The target is the thioredoxin domain of human thioredoxin domain-containing protein 9: REIPSERDFFQEVKESENVVCHFYRDSTFRCKILDRHLAILSKKHLETKFLKLNVEKAPFLCERLHIKVIPTLALLKDGKTQDYVVGFTDLGNTDDFTTETLEWRLG

The starting antibody Fv, numbered sequentially along each chain, is: VH: QVQLVQSGAEVKKPGSSVKVSCKASGYTFTNYIISWVRQAPGQGLEWMGRIRPRYGTTNYAQKFQGRVTITADKSTSTAYMELSSLRSEDTAVYYCARGGYGLLTSGRLDYWGQGTTVTVSS VL: QSVLTQPPSASGTPGQRVTISCSGSSSNIGRRGVNWYQQLPGTAPKLLIYDNNKRPRGVPDRFSGSKSGTSASLAISGLQSEDEADYYCAARDTSLMENVFGGGIKLTVL

Predicted structure:
């Protein structure tokens, strides 16, 4: 689910106990790889809200959260950022990580 | 009521294997993970690994990688932990515990089995 | 050599408030929620606190948790003799991709 603007981010993250937000750019292929895995996980984990936000439309939020690497996943609990998955470093630094590897990292 | 009931105590020789069972009841088995944690005499808790029974997928602590195998039987709601190449240092109480089913659960273990004592001696 | 560090023991008298500490790193407590377990002598551990400060159903509100930076604390107010137990902190470690425990702390009620 895509957030239309960065102003909606803070309201969206307060509405669910568990939130995963993908900070993406349309021109970055690794974001498409990540989105494929997130689509699978969103169907398996209905308790978690999966959001995506185009960083080109969200310069203030990216600066506030220090989002410098794309893709980045922000993991939020009860409206507060707990963790970040920055690029693919924690996923074996490869384009062919499994959905299971991502699921374990986010778990 | 959630309950995890483990198999009975075992005495094993060095170099052998042990397989401990953990029968779950009172909840939907495939909606939660099962973790295995051990505790040597007079020592603290040590996480060994976990399984998602629905998919059979596992993660193991590096210390036990290559020696531990965790499995689950969905039809009997039972998880198993097998530890091979046993040494005297593996003498411990082995617990199964139920973990949270969602993302961002931080590895919480909300219900524990009674423990299974495994003694490794020659 | 537990990944999370706890002092080996603590003590208090009935009615007092005691605080039990747990120290970790940016790969565990610094980015993931802390769980606390109570282990009474001769029994299996019991979940006491999850996600830093949340109590499962049935755990008295005299038990509370908090986290600051890479450190976590469990506070027990109105200390009772039945609180004499071992207490373990635990967290996910994202560098190891494992769940990790503190070494445990033996609380004695005098």
């Amino acid at each position: 689910r895509e957030i239309p603007s960065e102003r909606d981010f803070f309201q969206e993250v307060k509405e669910s106990e568990n939130v995963v937000c993908h900070f993406y750019r349309d021109s970055t292929f690794r974001c498409k790889i990540l989105d494929r895995h997130l689509a699978i996980l969103s169907k398996k984990h209905l308790e978690t809200k999966f959001l995506k936000l185009n960083v080109e439309k969200a310069p203030f939020l990216c600066e506030r959260l220090h989002i410098k690497v794309i893709p980045t996943l922000a993991l939020l609990k009860d409206g507060k950022t707990q963790d970040y998955v920055v690029g693919f470093t924690d996923l074996g630094n490869t384009d062919d990580f499994t959905t299971e590897t991502l699921e374990w990292r986010l778990g | 009521q959630v309950q995890l009931v483990q198999s009975g105590a075992e005495v094993k020789k060095p170099g052998s294997s042990v397989k401990v069972s953990c029968k779950a009841s009172g909840y939907t088995f495939t909606n939660y993970i099962i973790s295995w944690v051990r505790q040597a005499p007079g020592q603290g808790l040590e996480w060994m690994g976990r399984i998602r029974p629905r998919y059979g997928t596992t993660n193991y602590a590096q210390k036990f990688q290559g020696r531990v195998t965790i499995t689950a039987d969905k039809s009997t709601s039972t998880a198993y932990m097998e530890l091979s190449s046993l040494r005297s240092e593996d003498t411990a109480v082995y617990y199964c515990a139920r973990g949270g089913y969602g993302l961002l659960t931080s590895g919480r273990l909300d219900y524990w089995g009674q423990g299974t004592t495994v003694t490794v001696s020659s | 050599q537990s990944v999370l560090t706890q002092p080996p023991s603590a003590s208090g008298t009935p009615g007092q408030r005691v605080t039990i500490s747990c120290s970790g790193s940016s790969s565990n407590i610094g980015r993931r929620g802390v769980n606390w377990y109570q282990q009474l002598p001769g029994t299996a551990p019991k979940l006491l606190i999850y996600d830093n400060n949340k109590r499962p159903r049935g755990v008295p509100d005299r038990f509370s948790g908090s986290k600051s930076g890479t450190s976590a604390s469990l506070a027990i107010s109105g200390l009772q003799s039945e609180d004499e137990a071992d207490y373990y902190c635990a967290a996910r470690d994202t560098s190891l991709m494992e769940n990790v425990f503190g070494g445990g702390i033996k609380l004695t009620v005098l």

All structures and binding effects described here are predicted by computation, and none has been measured.

## Mutant 1: VH L103R

VH L103, in CDR-H3, rests against target H45, F50 and L106, and its backbone hydrogen-bonds to target E47. With VH L103R, the modelled interaction gets weaker, so the starting design remains the running best. No reliable pose emerges, perhaps because a charged side chain suits this largely nonpolar patch poorly.

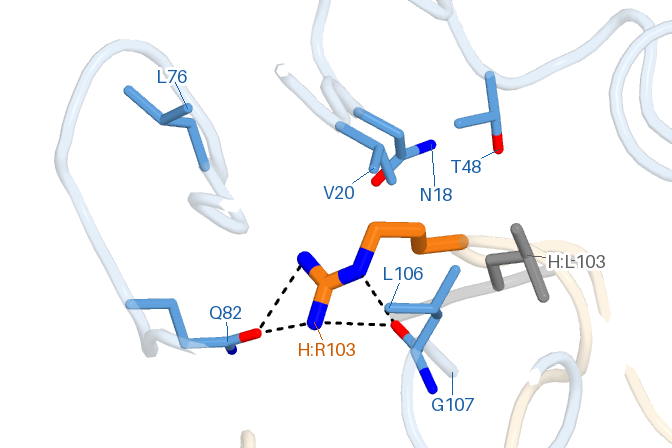
VH L103R near target N18, V20 and L106, with the old side chain gray, the new one orange and target residues blue. The close-ups each come from a single predicted structure, whose polar contacts are dashed; a bond that most other predictions lack is treated as absent in the text.

## Mutant 2: VH L103I and VL R32E

VH L103I alters the same leucine, while VL R32E replaces a CDR-L1 arginine that forms a salt bridge with target D83 and hydrogen-bonds to the target backbone. The modelled interaction probably gets weaker. In a shifted pose, the isoleucine touches target T48 instead of F50, and the glutamate lies near the like-charged D83. Either substitution could be responsible.

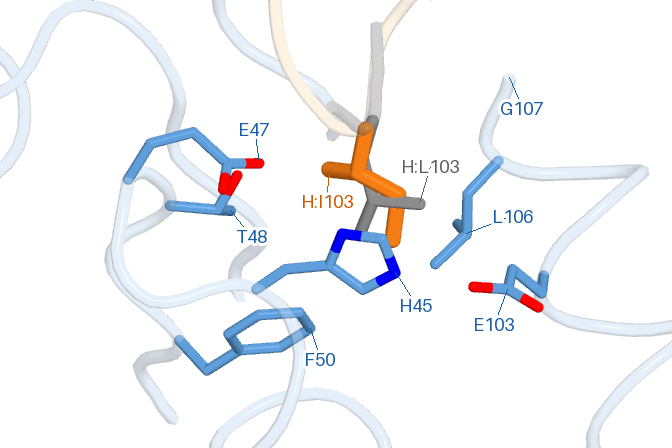
VH L103I with target H45, T48, F50 and L106.

## Mutant 3: VH Y55F

VH Y55F removes the hydroxyl from a CDR-H2 tyrosine lying against target K44. This mutant is expected to be a weaker binder. Its placement on the target is uncertain, so the contacts cannot explain why.

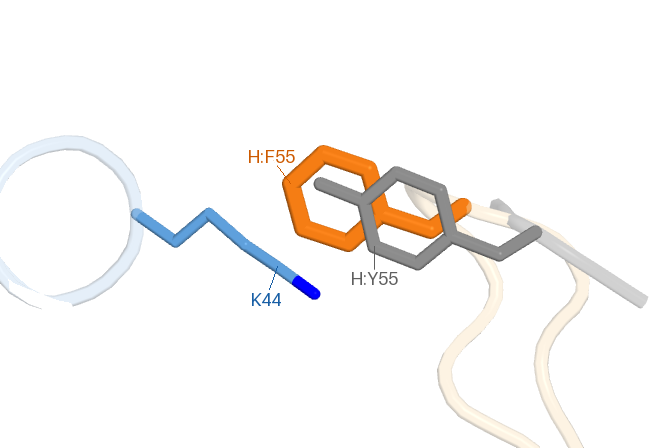
VH Y55F beside target K44.

## Mutant 4: VH I33V and VH S106P

VH I33V shortens a CDR-H1 residue with no lasting target contact, and VH S106P replaces a CDR-H3 serine that grazes target G107. The modelled interaction gets stronger, and this becomes the running best. The valine now meets target W104, as do VH R52 and the backbone of VH T58, while the proline settles against target G107. A closer fit around the tryptophan may outweigh contacts lost elsewhere, but neither substitution can take sole credit.

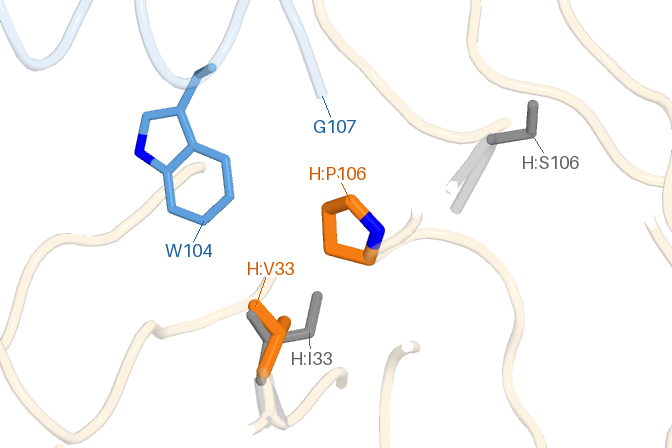
VH I33V and VH S106P with target W104 and G107, the old binder overlaid on the new pose.

## Mutant 5: VL T94D

VL T94D puts an acid where a CDR-L3 threonine touches target R105. A weaker binder is expected. The aspartate gains a salt bridge to target R105 and a hydrogen bond to W104, but the pose moves, and VH R52 loses its salt bridge to target E103. The new charge pair may cost more elsewhere than it earns locally.

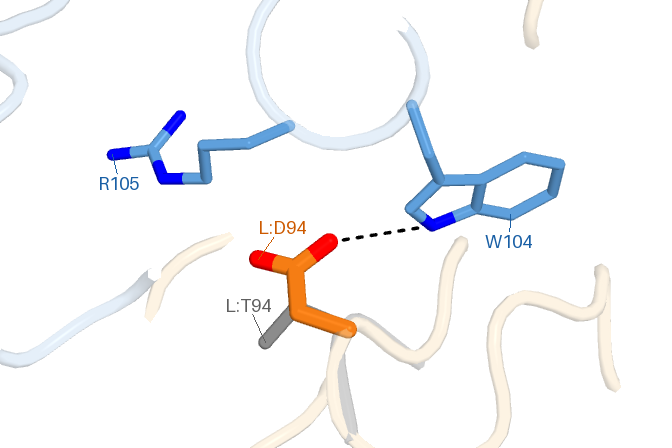
VL T94D with target W104 and R105, the old binder overlaid on the new pose.

## Mutant 6: VH T57W and VL R32L

VH T57W enlarges a CDR-H2 residue touching target E100, and VL R32L removes an arginine paired with target D83. The modelled interaction gets far weaker, and no dependable pose is found. Crowding by the tryptophan and loss of the salt bridge are both plausible causes.

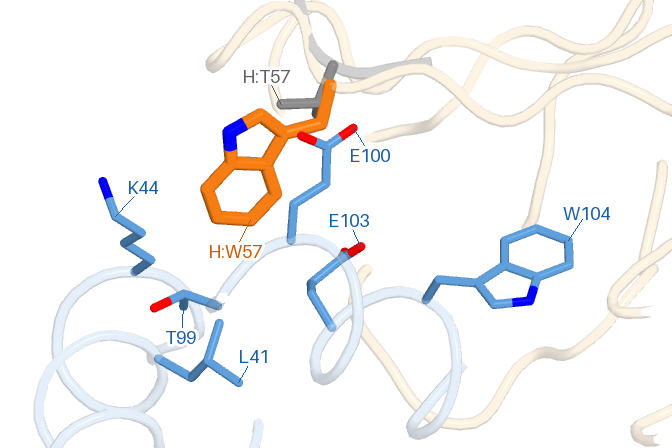
VH T57W near target K44, E100, E103 and W104.

## Mutant 7: VL R92F

VL R92, in CDR-L3, hydrogen-bonds to the backbone of target W104. The VL R92F mutant is expected to be a much weaker binder. Phenylalanine offers neither charge nor a hydrogen-bond donor, which may matter here, though there is no trustworthy pose to inspect.

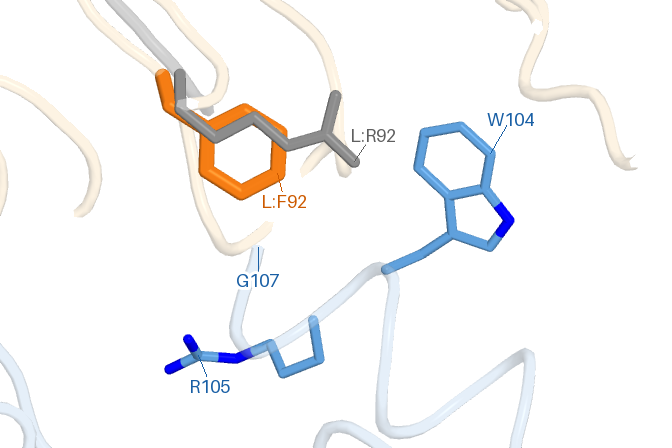
VL R92F near target W104, R105 and G107.

## Mutant 8: VH G107A

VH G107A adds a methyl group to a CDR-H3 glycine that makes no consistent target contact. The modelled interaction strengthens, and the substitution joins the running best. The alanine makes no consistent contact either, and VH T105 and VL R92 each lose an interaction, so contacts do not explain the gain. One possibility is that alanine steadies the loop.

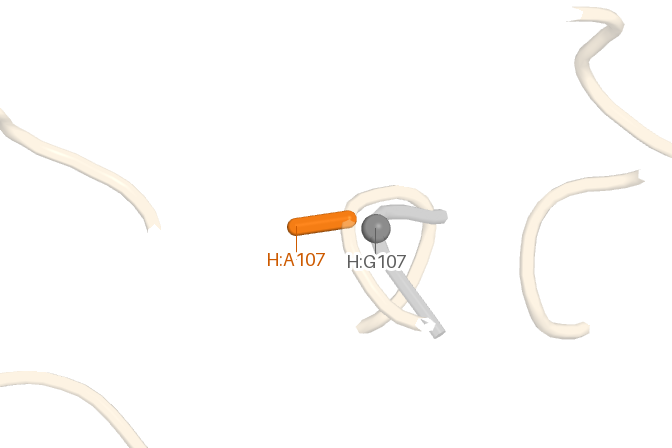
VH G107A, with no target residue near enough to draw.

## Mutant 9: VH T105S

VH T105S trims a CDR-H3 threonine that only brushes target K77. The result is expected to be a slightly stronger binder and becomes the running best. The serine hydrogen-bonds to target K77, perhaps because its hydroxyl turns more freely without the neighbouring methyl.

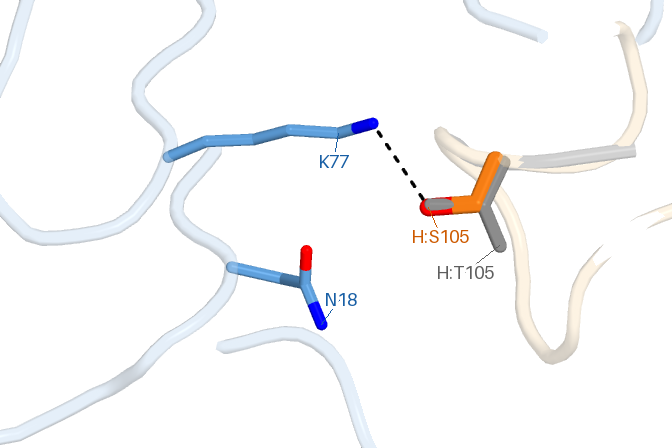
VH T105S with target N18 and K77.

## Mutant 10: VH Y55F and VH S105T

VH Y55F again alters the ring against target K44, while VH S105T reverts the serine bonded to target K77. The modelled interaction is essentially unchanged, and neither substitution is kept. The phenylalanine retains the lysine contact, and the threonine loses the hydrogen bond. Set beside mutant 3, this suggests that the effect of removing the tyrosine hydroxyl depends on the surrounding sequence.

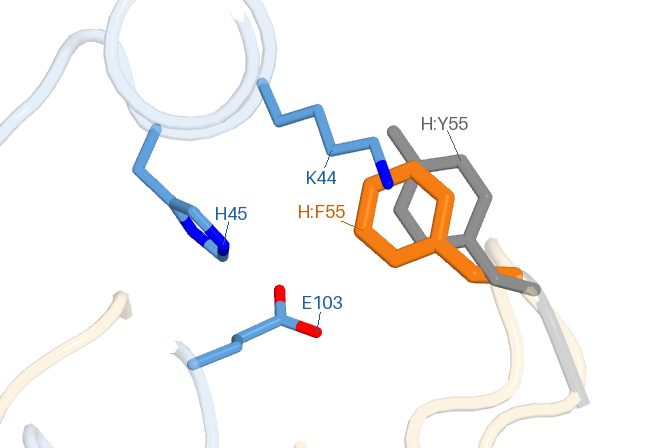
VH Y55F with target K44, H45 and E103.

## Mutant 11: VH Y55E

VH Y55E exchanges the ring against target K44 for an acid. The modelled interaction weakens. A salt bridge to that lysine forms, but VH V33 and VH R52 lose their packing against target W104, and VH T57 leaves target E100. An aromatic ring may position this region better than a charge pair does.

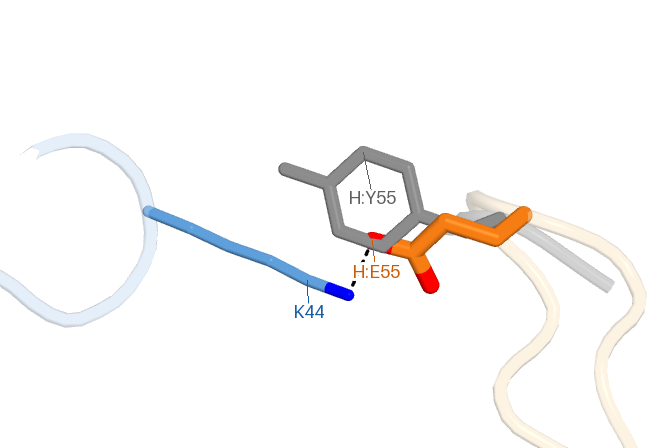
VH Y55E beside target K44.

## Mutant 12: VL R31W

VL R31, in CDR-L1, forms a salt bridge with target D83 and hydrogen-bonds to the backbone of target Y84. With VL R31W, a far weaker binder is expected. The tryptophan hydrogen-bonds to target D83 and touches R105, while packing around target W104 rearranges. A neutral hydrogen bond seems a poor replacement for the salt bridge.

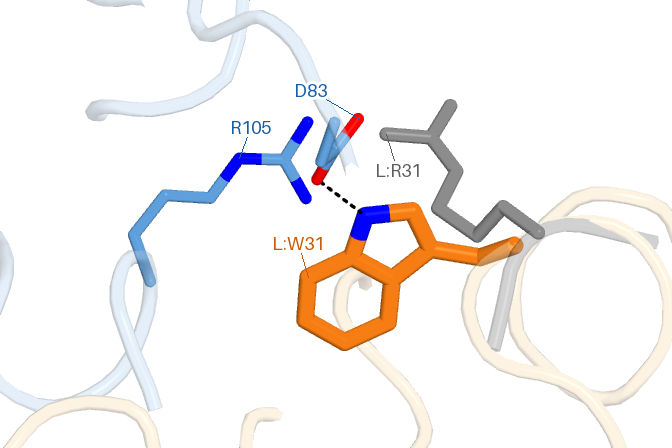
VL R31W with target D83 and R105, the old binder overlaid on the new pose.

## Mutant 13: VL M97N

VL M97N replaces a CDR-L3 methionine lying against target W104 and R105. The modelled interaction holds about steady, and the running best keeps methionine. The asparagine only skims target W104, suggesting that the longer side chain's packing is dispensable.

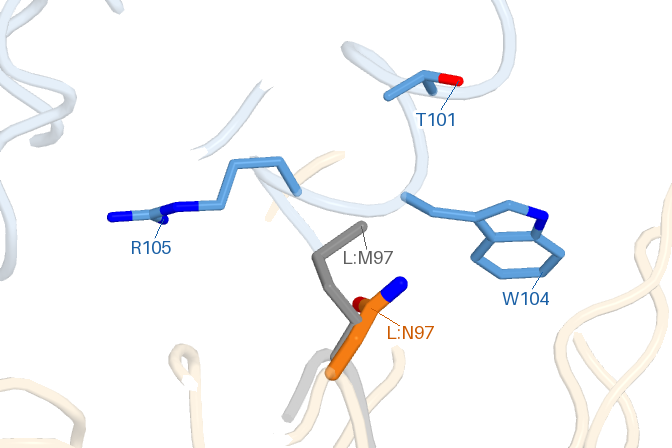
VL M97N with target T101, W104 and R105.

## Mutant 14: VH P106A

VH P106A removes the proline resting on target G107. The mutant is expected to bind about equally well and is not carried forward. The alanine loses that contact, while VL K54 gains a salt bridge to target E17. Proline appears unnecessary in this background, although that does not settle its role in mutant 4.

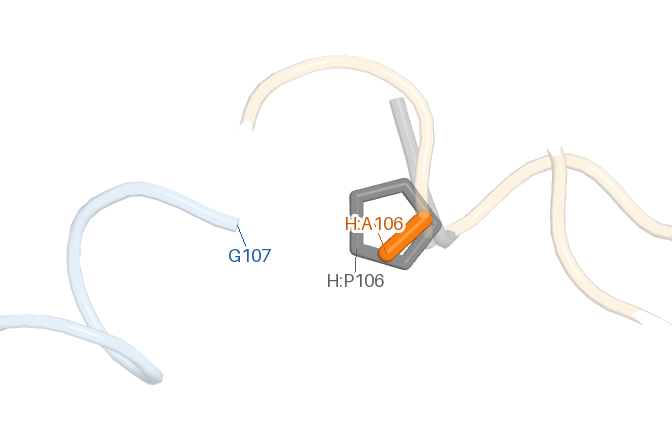
VH P106A beside target G107.

## Mutant 15: VL R31L and VL R32Y

VL R31L and VL R32Y replace both arginines paired with target D83. The modelled interaction becomes much weaker. The pose shifts, with the leucine touching target D90 and the tyrosine hydrogen-bonding to the backbone of target R105. Leaving D83 without these positive partners is a likely cause.

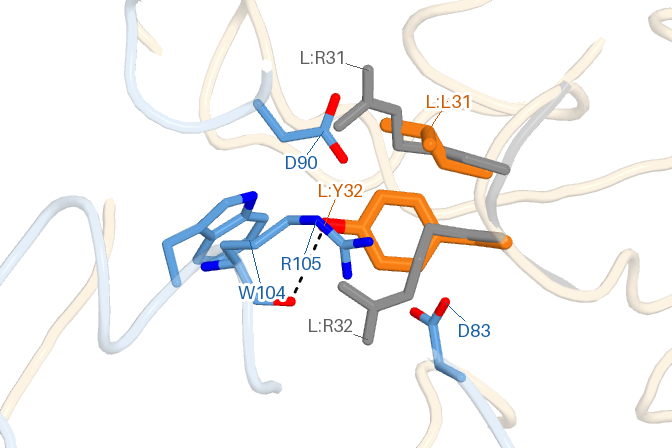
VL R31L and VL R32Y with target D83, D90 and R105, the old binder overlaid on the new pose.

## Mutant 16: VL R31D and VL R92Y

VL R31D reverses a charge paired with target D83, and VL R92Y replaces an arginine now only lightly touching target W104 and G107. This is expected to be a far weaker binder, and it has no convincing pose. Repulsion from target D83 and a poorly accommodated ring could each contribute.

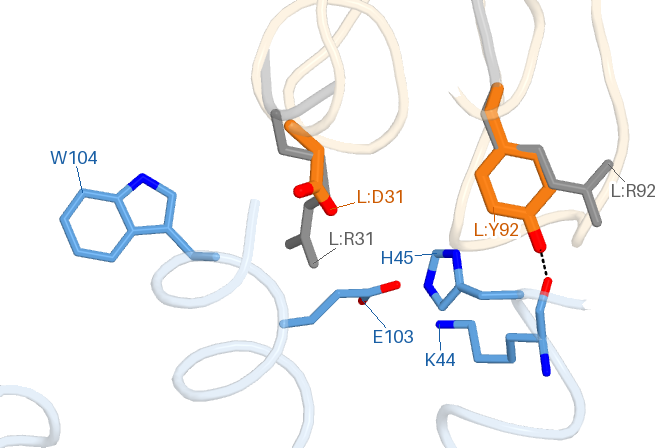
VL R31D and VL R92Y with target K44, H45, E103 and W104, the old binder overlaid on the new pose.

## Mutant 17: VH L103Q

VH L103Q puts an amide in place of the leucine nestled among target H45, F50, E103 and L106. The modelled interaction weakens sharply, leaving the pose uncertain. Together with the arginine result, this suggests that the patch prefers a hydrophobic side chain.

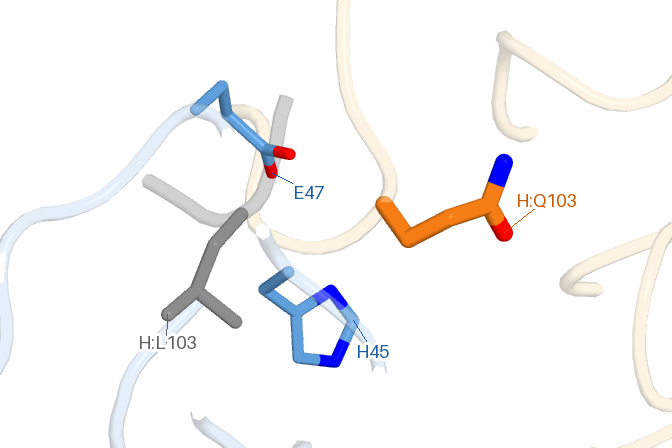
VH L103Q with target H45 and E47, the old binder overlaid on the new pose.

## What the predictions favor

The best design overall is mutant 9, which carries I33V, T105S, S106P and G107A, all in VH. It is expected to be a far stronger binder than the start, with moderate confidence in its modelled interface.

Its sequence is: VH: QVQLVQSGAEVKKPGSSVKVSCKASGYTFTNYVISWVRQAPGQGLEWMGRIRPRYGTTNYAQKFQGRVTITADKSTSTAYMELSSLRSEDTAVYYCARGGYGLLSPARLDYWGQGTTVTVSS VL: QSVLTQPPSASGTPGQRVTISCSGSSSNIGRRGVNWYQQLPGTAPKLLIYDNNKRPRGVPDRFSGSKSGTSASLAISGLQSEDEADYYCAARDTSLMENVFGGGIKLTVL

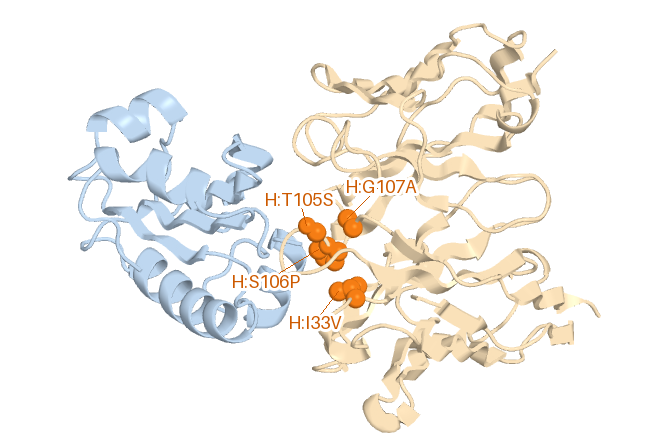
The final complex, with the target pale blue, the binder pale orange and the substituted side chains as orange spheres.

The predictions favor a hydrophobic side chain at VH 103, with leucine against target H45, F50 and L106. They also favor arginines at VL 31 and VL 32 facing target D83, though only VL R31 is tested alone, and arginine over an aromatic ring at VL 92. In the preferred pose, VH V33, R50, R52 and N59 surround target W104, VH R52 pairs with target E103, and the ring of VH Y55 lies against target K44. Within CDR-H3, alanine is preferred to glycine at VH 107 and serine slightly to threonine at VH 105, while VH 106 tolerates alanine. VL 97 likewise accepts asparagine.

The predictions argue against polar residues at VH 103, against removing the positive charges in CDR-L1, and against acids at VH 55 or VL 94, whose new salt bridges come with lost contacts elsewhere.